The target was a YdhG-like domain-containing protein from the Terrabacteria group: MPAQKKLSTVDEYIQSFPKEVQNALGKIRRTLHKAVPGAVETISYGIPCLKVDSRYLVYFAGWKNHISLYPIPSGTPAYRKKIADYVAGKGTLKFPLTESIPLDIVEDTVKLLLKDKKGALY

The starting binder was an antibody Fv: VH: QVQLVQSGAEVKKPGASVKVSCRASGYTFTIYAIHWVRQAPGQGLEWMGWSDPNNGETNYTQKFQGRVTLTTDTSINTAYMELSRLRPDDTAVYYCARLWYGETLVFTMDPWGQGTLVTVSS VL: QSVLTQPPSASGSPGQSVTISCTGTSNYFGRGNSVSWYQHHPGKAPKLMIYEDSKRPSGVPDRFSGSKSGNTASLTVSGLQAEDEADYYCNSEFRDHVWVFGGGTKLTVL

Predicted structure:
């Protein structure tokens, strides 16, 4: 059997995908970093994640035909209406690769997550 | 078939250490973290921590910080939980469980190992 | 204190429905935290019954259902059968990768 590939960095994770997925992940990655200056990038649970003040803020993951962004923050009715077509399950945004990724939604999402007082117990 | 198989029951004296193994099969071991959960007699399930075979990251509850060591050996698809300075109230069944998620990135524990009884008595 | 609170026991007769609750601290579930439910027969490995609040893994009968409303998650077992007698735990993960179980509910089939 070939050795199992360890994907210890977000660069390694992104490089493991086909080019179309790599490009989409790159757009998400850049948008998140721009929205949250000083965020620390890591792989957590095998998935790209941004941390702020040692807290896991947001995950993004590539799939065959879409990108996932997790979790969905609490937000205003306007925000909830804006994301409605992208909601998957009860706590995840799914962005099909057949469409332009709505980077304004990505930015709004992570800014709201930052305001959610970091973690469920707070 | 995804399966976690744990090492057999242990009897230890107070002050000793125990190392429980959890061998995984049926999936790519490096993708998903391994949780450790225990149940003392007459008590509920208590989460202890997890280890990530992808990058060696671990997390523990504050209760076990300093006494528990979670490790993995990716060459034999095995996770280990070592608990030191054992006390009688560490008597419990210890379970491993795989962190699992699908495209919605909602994390669960599936499957679980069969459990390992550790008895601590003089 | 406990983040997730379950009743210590529940009971029903064969064929009836029983609902087990799991209540979070203030606004816990409103922050997007999902719930999973585990069945635990003594001497066996716990088994995932419900995830993402209401989804069933393959192989779990549809008489097990989950819901979440406000700050309370619920597991409902309909068409109660003898083998449903077990302990049931709700479980959730925080964004800090800290996991918590409810105290558990012993379901008795009368």
């Amino acid at each position: 059997m070939p050795a199992q590939k360890k994907l210890s960095t977000v660069d390694e994770y992104i490089q493991s995908f086909p080019k179309e997925v790599q490009n989409a992940l790159g757009k998400i990655r850049r948008t998140l970093h721009k929205a949250v200056p000083g965020a620390v990038e890591t792989i957590s649970y095998g998935i790209p994640c941004l941390k702020v003040d040692s807290r896991y803020l947001v995950y993004f993951a590539g799939w065959k035909n879409h990108i996932s962004l997790y979790p969905i923050p609490s937000g205003t009715p306007a925000y909830r209406k804006k994301i409605a077509d992208y909601v998957a399950g009860k706590g995840t945004l799914k962005f099909p690769l057949t469409e332009s990724i709505p980077l304004d939604i990505v930015e709004d999402t992570v800014k709201l997550l930052l305001k959610d007082k970091k973690g469920a117990l707070y | 078939q995804v399966q976690l198989v744990q090492s057999g029951a242990e009897v230890k004296k107070p002050g000793a250490s125990v190392k429980v193994s959890c061998r995984a099969s049926g999936y790519t071991f490096t993708i998903y973290a391994i949780h450790w959960v225990r149940q003392a007699p007459g008590q509920g399930l208590e989460w202890m921590g997890w280890s990530d075979p992808n990058n060696g990251e671990t997390n523990y509850t504050q209760k076990f910080q300093g006494r528990v060591t979670l490790t993995t050996d990716t060459s034999i698809n095995t996770a280990y939980m070592e608990l030191s300075r054992l006390r009688p109230d560490d008597t419990a069944v210890y379970y491993c469980a795989r962190l699992w998620y699908g495209e919605t990135l909602v994390f669960t524990m599936d499957p679980w190992g069969q459990g390992t009884l550790v008895t601590v008595s003089s | 204190q406990s983040v997730l609170t379950q009743p210590p026991s529940a009971s029903g007769s064969p064929g009836q429905s029983v609902t087990i609750s799991c209540t979070g601290t203030s606004n816990y579930f409103g922050r997007g935290n999902s719930v999973s439910w585990y069945q635990h027969h003594p001497g066996k490995a716990p088994k995932l019954m419900i995830y993402e609040d209401s989804k069933r893994p393959s192989g779990v009968p549809d008489r097990f259902s989950g819901s979440k409303s406000g700050n309370t998650a619920s597991l409902t077992v309909s068409g109660l059968q003898a083998e449903d007698e077990a302990d049931y735990y709700c479980n959730s993960e925080f964004r800090d990768h800290v996991w918590v179980f409810g105290g558990g509910t012993k379901l008795t089939v009368l």

The site lay across the target's strands and adjoining loops. Target Y45 was surrounded by residues of both antibody chains, while the heavy chain's third complementarity-determining loop, CDR-H3, reached across target I47, W63, S68, Y70 and T92. Residues are numbered sequentially along each chain, not by an antibody convention. All structures and changes in binding were predicted computationally, and none was confirmed by measurement.

## Heavy Y101L

In this model, heavy Y101L appeared to leave the antibody far worse at binding. The CDR-H3 tyrosine had hydrogen-bonded to the backbone of target Y45 and rested against target I47. Leucine has neither its hydroxyl nor its reach, a plausible reason for the loss, although the mutant could not be placed reliably on the target.

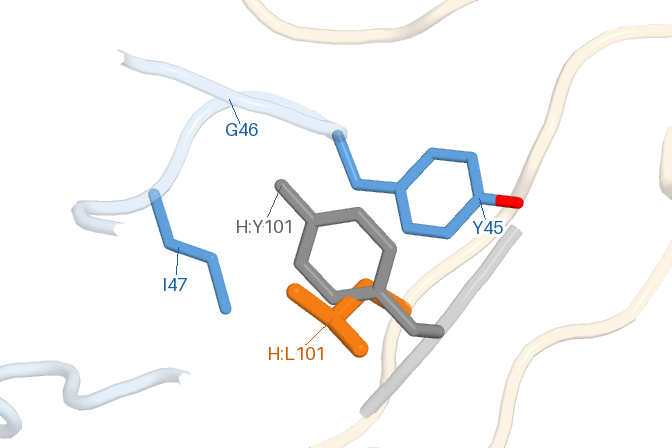
Heavy Y101L is shown beside target Y45, G46 and I47, with the old side chain gray, the new one orange and target residues blue. The close-ups each come from a single predicted structure, whose polar contacts are dashed; the text follows the consensus of the predictions, so the two can differ.

## Heavy N54Y and light R95N

Heavy N54Y and light R95N together diminished predicted binding. In CDR-H2, tyrosine gave up asparagine's hydrogen bond to the target L7 backbone and spread over target L7, I43 and G46. In CDR-L3, light position 95 exchanged contact with target G119 for a hydrogen bond to the target Y56 backbone. Either exchange could have been responsible, and neither was kept.

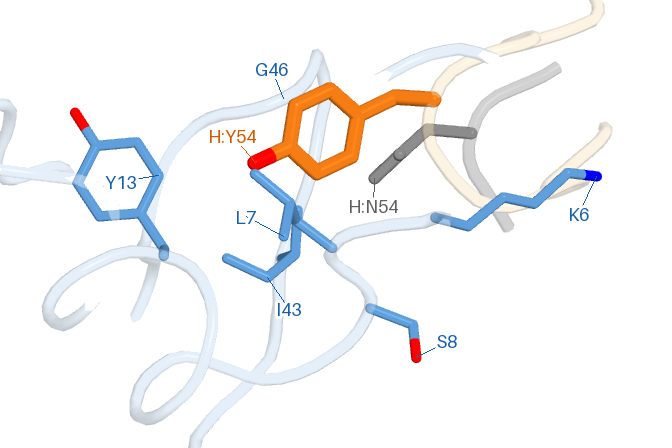
Heavy N54Y is shown near target K6, L7, I43 and G46.

## Heavy D52N/V106I

With heavy D52N/V106I, modelled binding deteriorated. Heavy position 52 lost its charge and still only grazed the target around Y45. The larger isoleucine in CDR-H3 settled against target Y70, but light H97 lost its hydrogen bond to target Y45. The added packing apparently did not cover the costs, and the starting design stood.

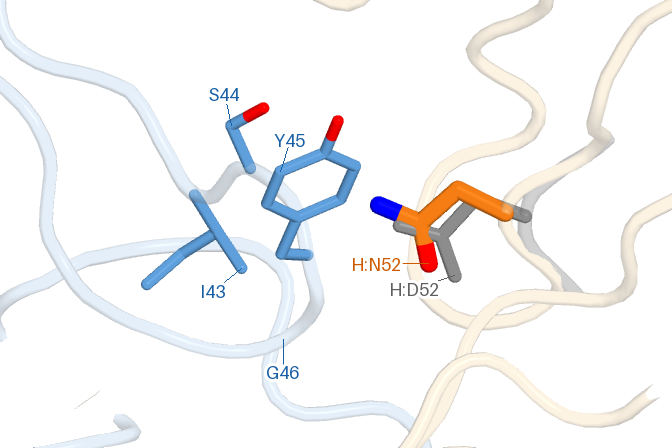
Heavy D52N is shown with target I43, S44, Y45 and G46.

## Heavy N54S

Heavy N54S was expected to increase binding relative to the starting design. Where asparagine had hydrogen-bonded to the backbone of target L7, serine bonded to that of target G46. Heavy A33, W50 and D52 gained interactions with target Y45, although light H97 lost hydrogen bonds to target S44 and Y45. The shorter side chain probably let the heavy chain fit more closely around this loop. The mutant became the best design so far.

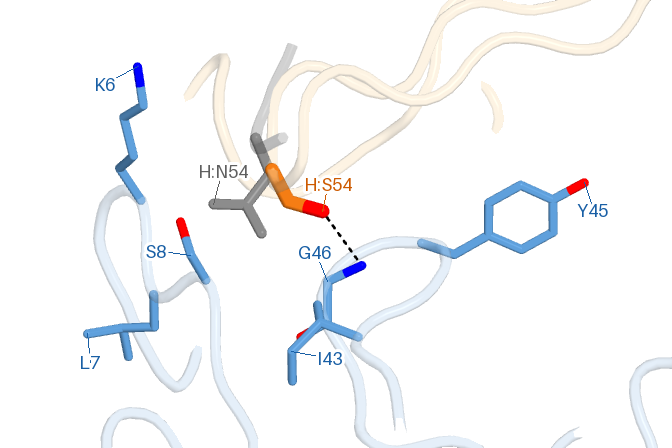
Heavy N54S is shown near target L7, I43, Y45 and G46.

## Light S34G/V35I/D96I

Light S34G/V35I/D96I left the modelled antibody a poorer binder. Neither CDR-L1 position held a steady target contact before or after. In CDR-L3, isoleucine lay against target Y56, which aspartate had only brushed. However, the interactions that heavy A33, W50 and D52 had just gained with target Y45 disappeared, perhaps outweighing this gain. The mutant was set aside.

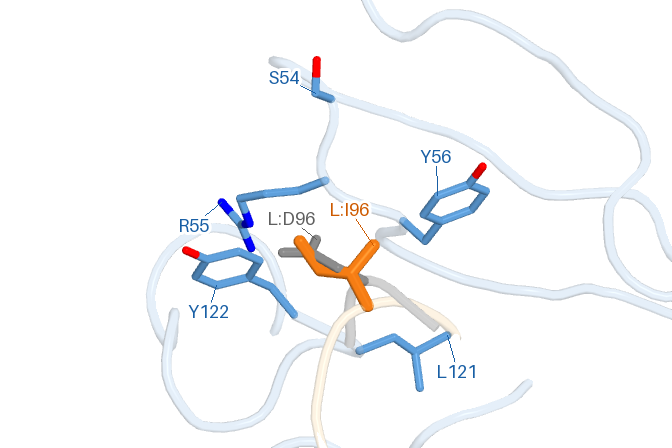
Light D96I is shown near target Y56, L121 and Y122.

## Heavy M109F and light D96I

Pairing heavy M109F with light D96I enhanced predicted binding. This time light I96 met target P71 and L121, nonpolar partners better suited to isoleucine than to aspartate. Heavy position 109 made no lasting target contact as either residue, but its CDR-H3 neighbors Y101, L105 and V106 gained contacts with target W63, T92 and G89, respectively. Phenylalanine may have adjusted the loop from within, though neither mutation was tested alone. Both were carried forward with heavy N54S.

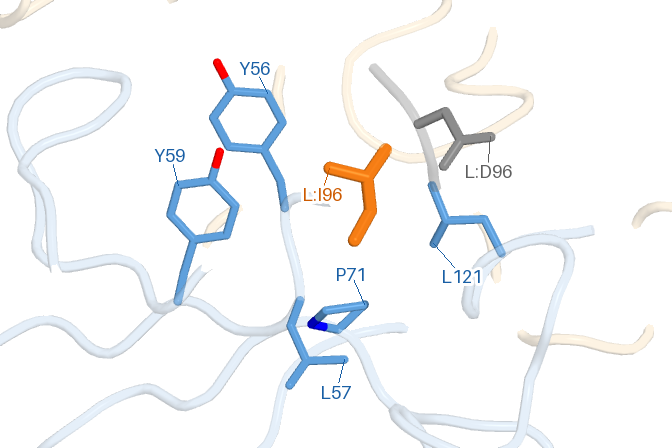
Light D96I is shown near target Y59, P71 and L121, with the old binder laid onto the new pose.

## Heavy D52Y

Computed binding deteriorated sharply with heavy D52Y. Aspartate had by now been lying against target Y45 and hydrogen-bonding to its backbone; tyrosine instead contacted target I43 and G46. The bond from heavy S54 to target G46 also broke, as did the salt bridge between heavy E57 and target K51. The ring was probably too bulky for this polar network, and aspartate was retained.

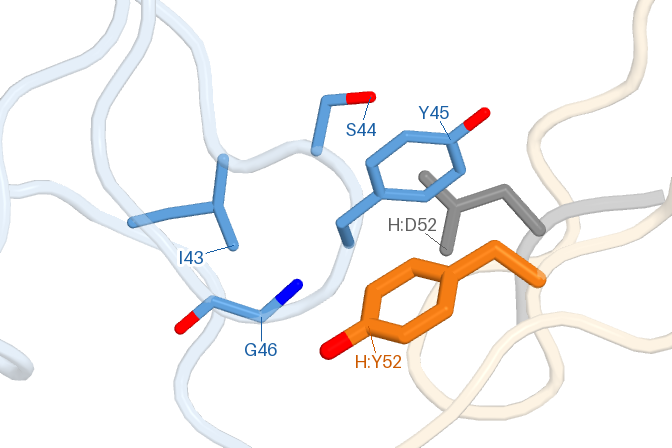
Heavy D52Y is shown with target I43, S44, Y45 and G46.

## Heavy Y27T/E103L and light G32A

With heavy Y27T/E103L and light G32A, binding was expected to fall far below that of the best design so far. Direct contacts explained little. Heavy L103 preserved glutamate's contacts with target W63, H66 and S68, heavy position 27 had no stable target partner, and light position 32 remained at the fringe near target K90. Heavy I31 did lose a backbone hydrogen bond to target G46, possibly reflecting a disturbed CDR-H1. The mutations were discarded.

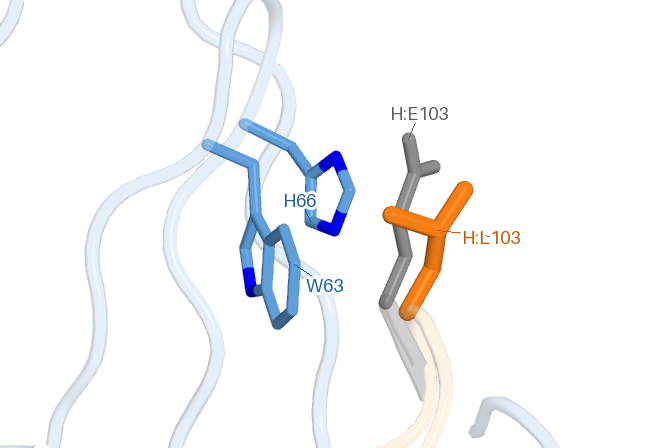
Heavy E103L is shown beside target W63 and H66.

## Heavy W100F

In this model, heavy W100F left binding about the same. Neither aromatic side chain engaged the target steadily from this CDR-H3 position, which may explain the tolerance. Light F94 lost a backbone hydrogen bond to target Y122 without evident cost. Tryptophan was retained.

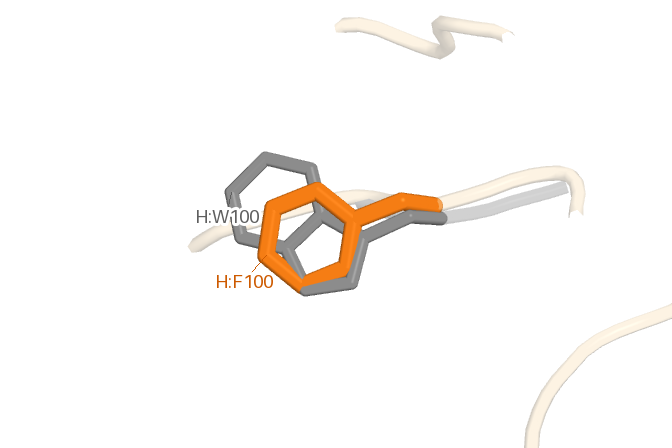
Heavy W100F is shown with no target residue close enough to draw.

## Heavy Y101L and light R31Q

Combining heavy Y101L with light R31Q greatly diminished predicted binding. Heavy Y101 had contacted target Y45, I47 and W63, while light R31 had formed a salt bridge with target D116 and a hydrogen bond with target S74. Neutral glutamine cannot replace a salt bridge, but heavy Y101L had already been damaging alone. No dependable structure of the complex emerged, and neither mutation was kept.

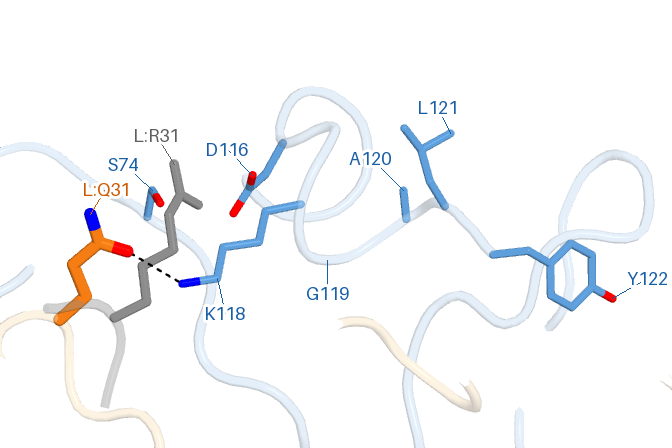
Light R31Q is shown near target S74, D116, L121 and Y122.

## Heavy L105I and light Y28E

For heavy L105I with light Y28E, modelled binding worsened. Isoleucine kept leucine's contacts with target I47, S68 and Y70, but met target T92 through a backbone hydrogen bond in place of packing. Light Y28 had rested on target Y122, whereas glutamate merely skimmed target K118. Lost packing at either site could account for the decline, and both mutations were dropped.

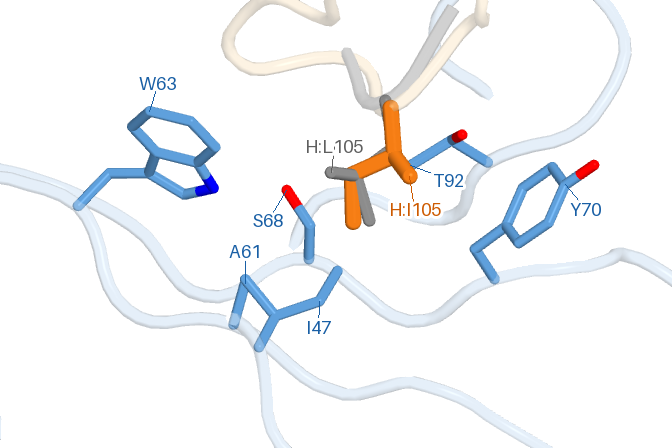
Heavy L105I is shown among target I47, S68, Y70 and T92.

## Heavy I31P/T104V and light E93D

Heavy I31P/T104V with light E93D was expected to raise binding above that of the best design so far. Heavy position 31 traded a backbone hydrogen bond with target G46 for contact with target P2. Heavy V104 retained contact with target A88 and its backbone bond to target T92, while the shorter light D93 lost glutamate's hydrogen bond to target Y70.

These changes did not obviously explain the gain. It may have arisen elsewhere, as light E52 engaged target K90 and the heavy E103 backbone bonded to target W63. All three mutations were carried forward.

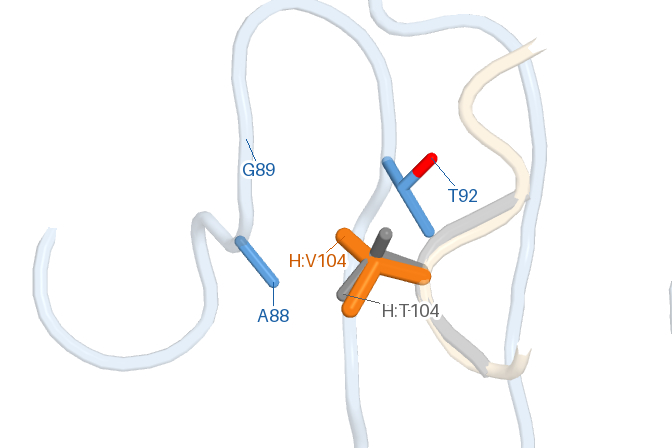
Heavy T104V is shown beside target A88, G89 and T92.

## Heavy E103D/V104T

Heavy E103D/V104T appeared in the model to make the antibody a better binder. It shortened the acidic side chain and restored the original threonine. Heavy position 103 kept its backbone hydrogen bonds to target W63, H66 and S68, and position 104 its contacts with target A88 and T92. Heavy W50 regained contact with target Y45, but the unchanged local contacts left the cause unclear. This mutant became the best design so far.

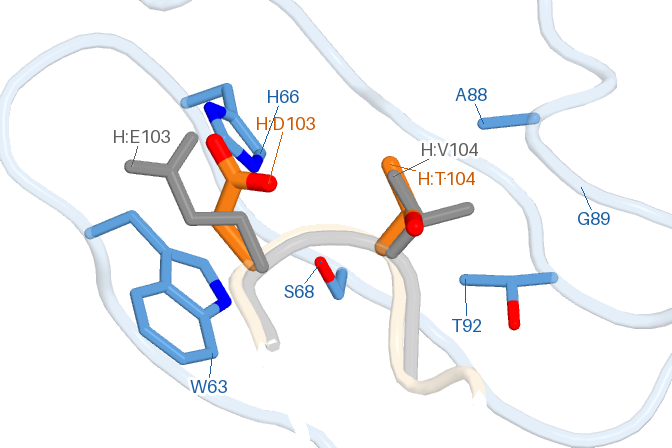
Heavy E103D/V104T is shown with target W63, H66, S68, A88 and T92.

## Heavy S54T and light R95V

Predicted binding was severely diminished by heavy S54T with light R95V. Threonine leaned against target I43 and lost serine's hydrogen bond to target G46. Valine replaced neither arginine's salt bridge with target D116 nor its contacts with target P71 and G119. The antibody shifted on the target, plausibly because each chain had lost an anchor, and the mutant was rejected.

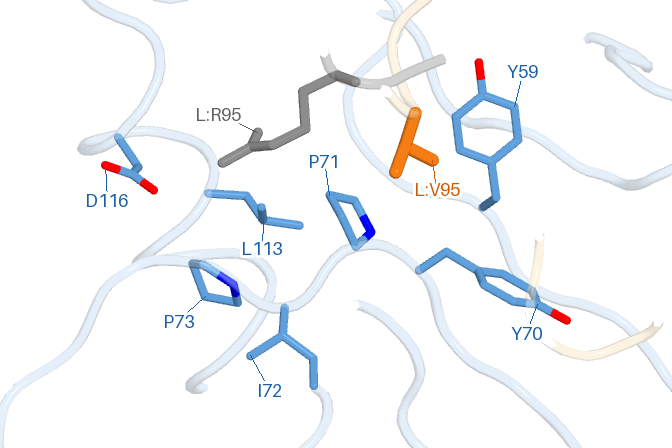
Light R95V is shown near target Y70, P71 and D116.

## Heavy L105A

With heavy L105A, computed binding deteriorated steeply. Leucine had filled the space among target I47, S68, Y70 and T92, whereas alanine reached only Y70. Heavy Y101 also lost contact with target I47, suggesting that leucine's bulk supported the neighboring packing. Leucine was retained.

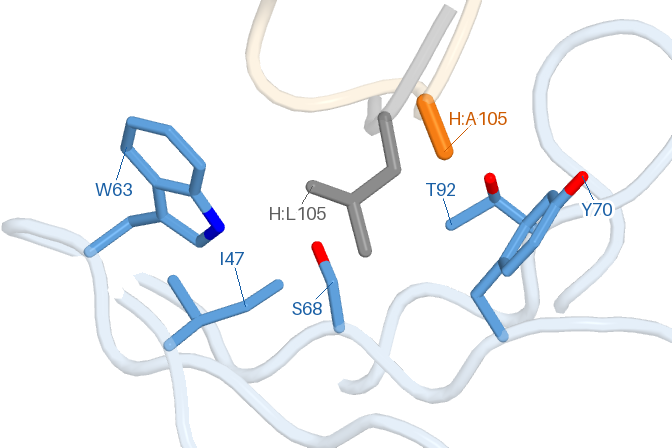
Heavy L105A is shown among target I47, W63, S68, Y70 and T92.

## The resulting design

The best design overall carried heavy I31P/N54S/E103D/M109F and light E93D/D96I, and was predicted to bind far better than the start: VH: QVQLVQSGAEVKKPGASVKVSCRASGYTFTPYAIHWVRQAPGQGLEWMGWSDPSNGETNYTQKFQGRVTLTTDTSINTAYMELSRLRPDDTAVYYCARLWYGDTLVFTFDPWGQGTLVTVSS VL: QSVLTQPPSASGSPGQSVTISCTGTSNYFGRGNSVSWYQHHPGKAPKLMIYEDSKRPSGVPDRFSGSKSGNTASLTVSGLQAEDEADYYCNSDFRIHVWVFGGGTKLTVL

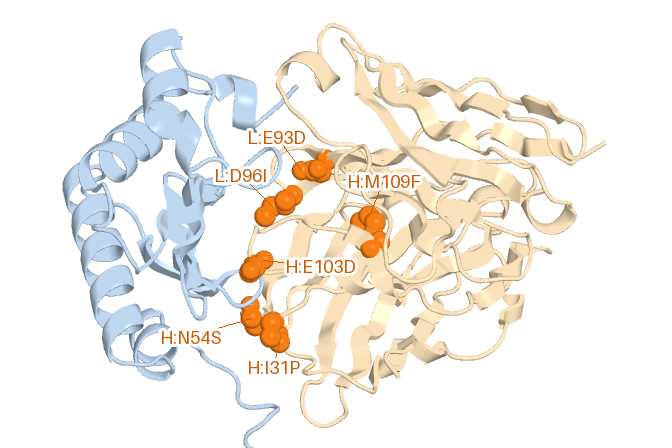
The final complex is shown with the target pale blue, the binder pale orange and side chains that differ from the start as orange spheres.

The predictions favored a binder that enclosed target Y45 and filled the adjacent surface around target I47 and Y70. Single mutations gave the clearest guidance: a tyrosine at heavy 101 for packing and hydrogen bonding, a leucine-sized nonpolar group at heavy 105, and compact polar residues, heavy D52 and S54, against the target backbone at Y45 and G46.

Combined mutations gave less certain support to a nonpolar light I96, which finally lay among target Y45, Y59 and Y70, to a positive light R95 opposite target D116, and to heavy D103 and T104, which hydrogen-bonded through their backbones. The changes to avoid were trimming heavy 101 or 105, crowding heavy 52 and, more tentatively, enlarging heavy S54 or removing the arginine at light 95.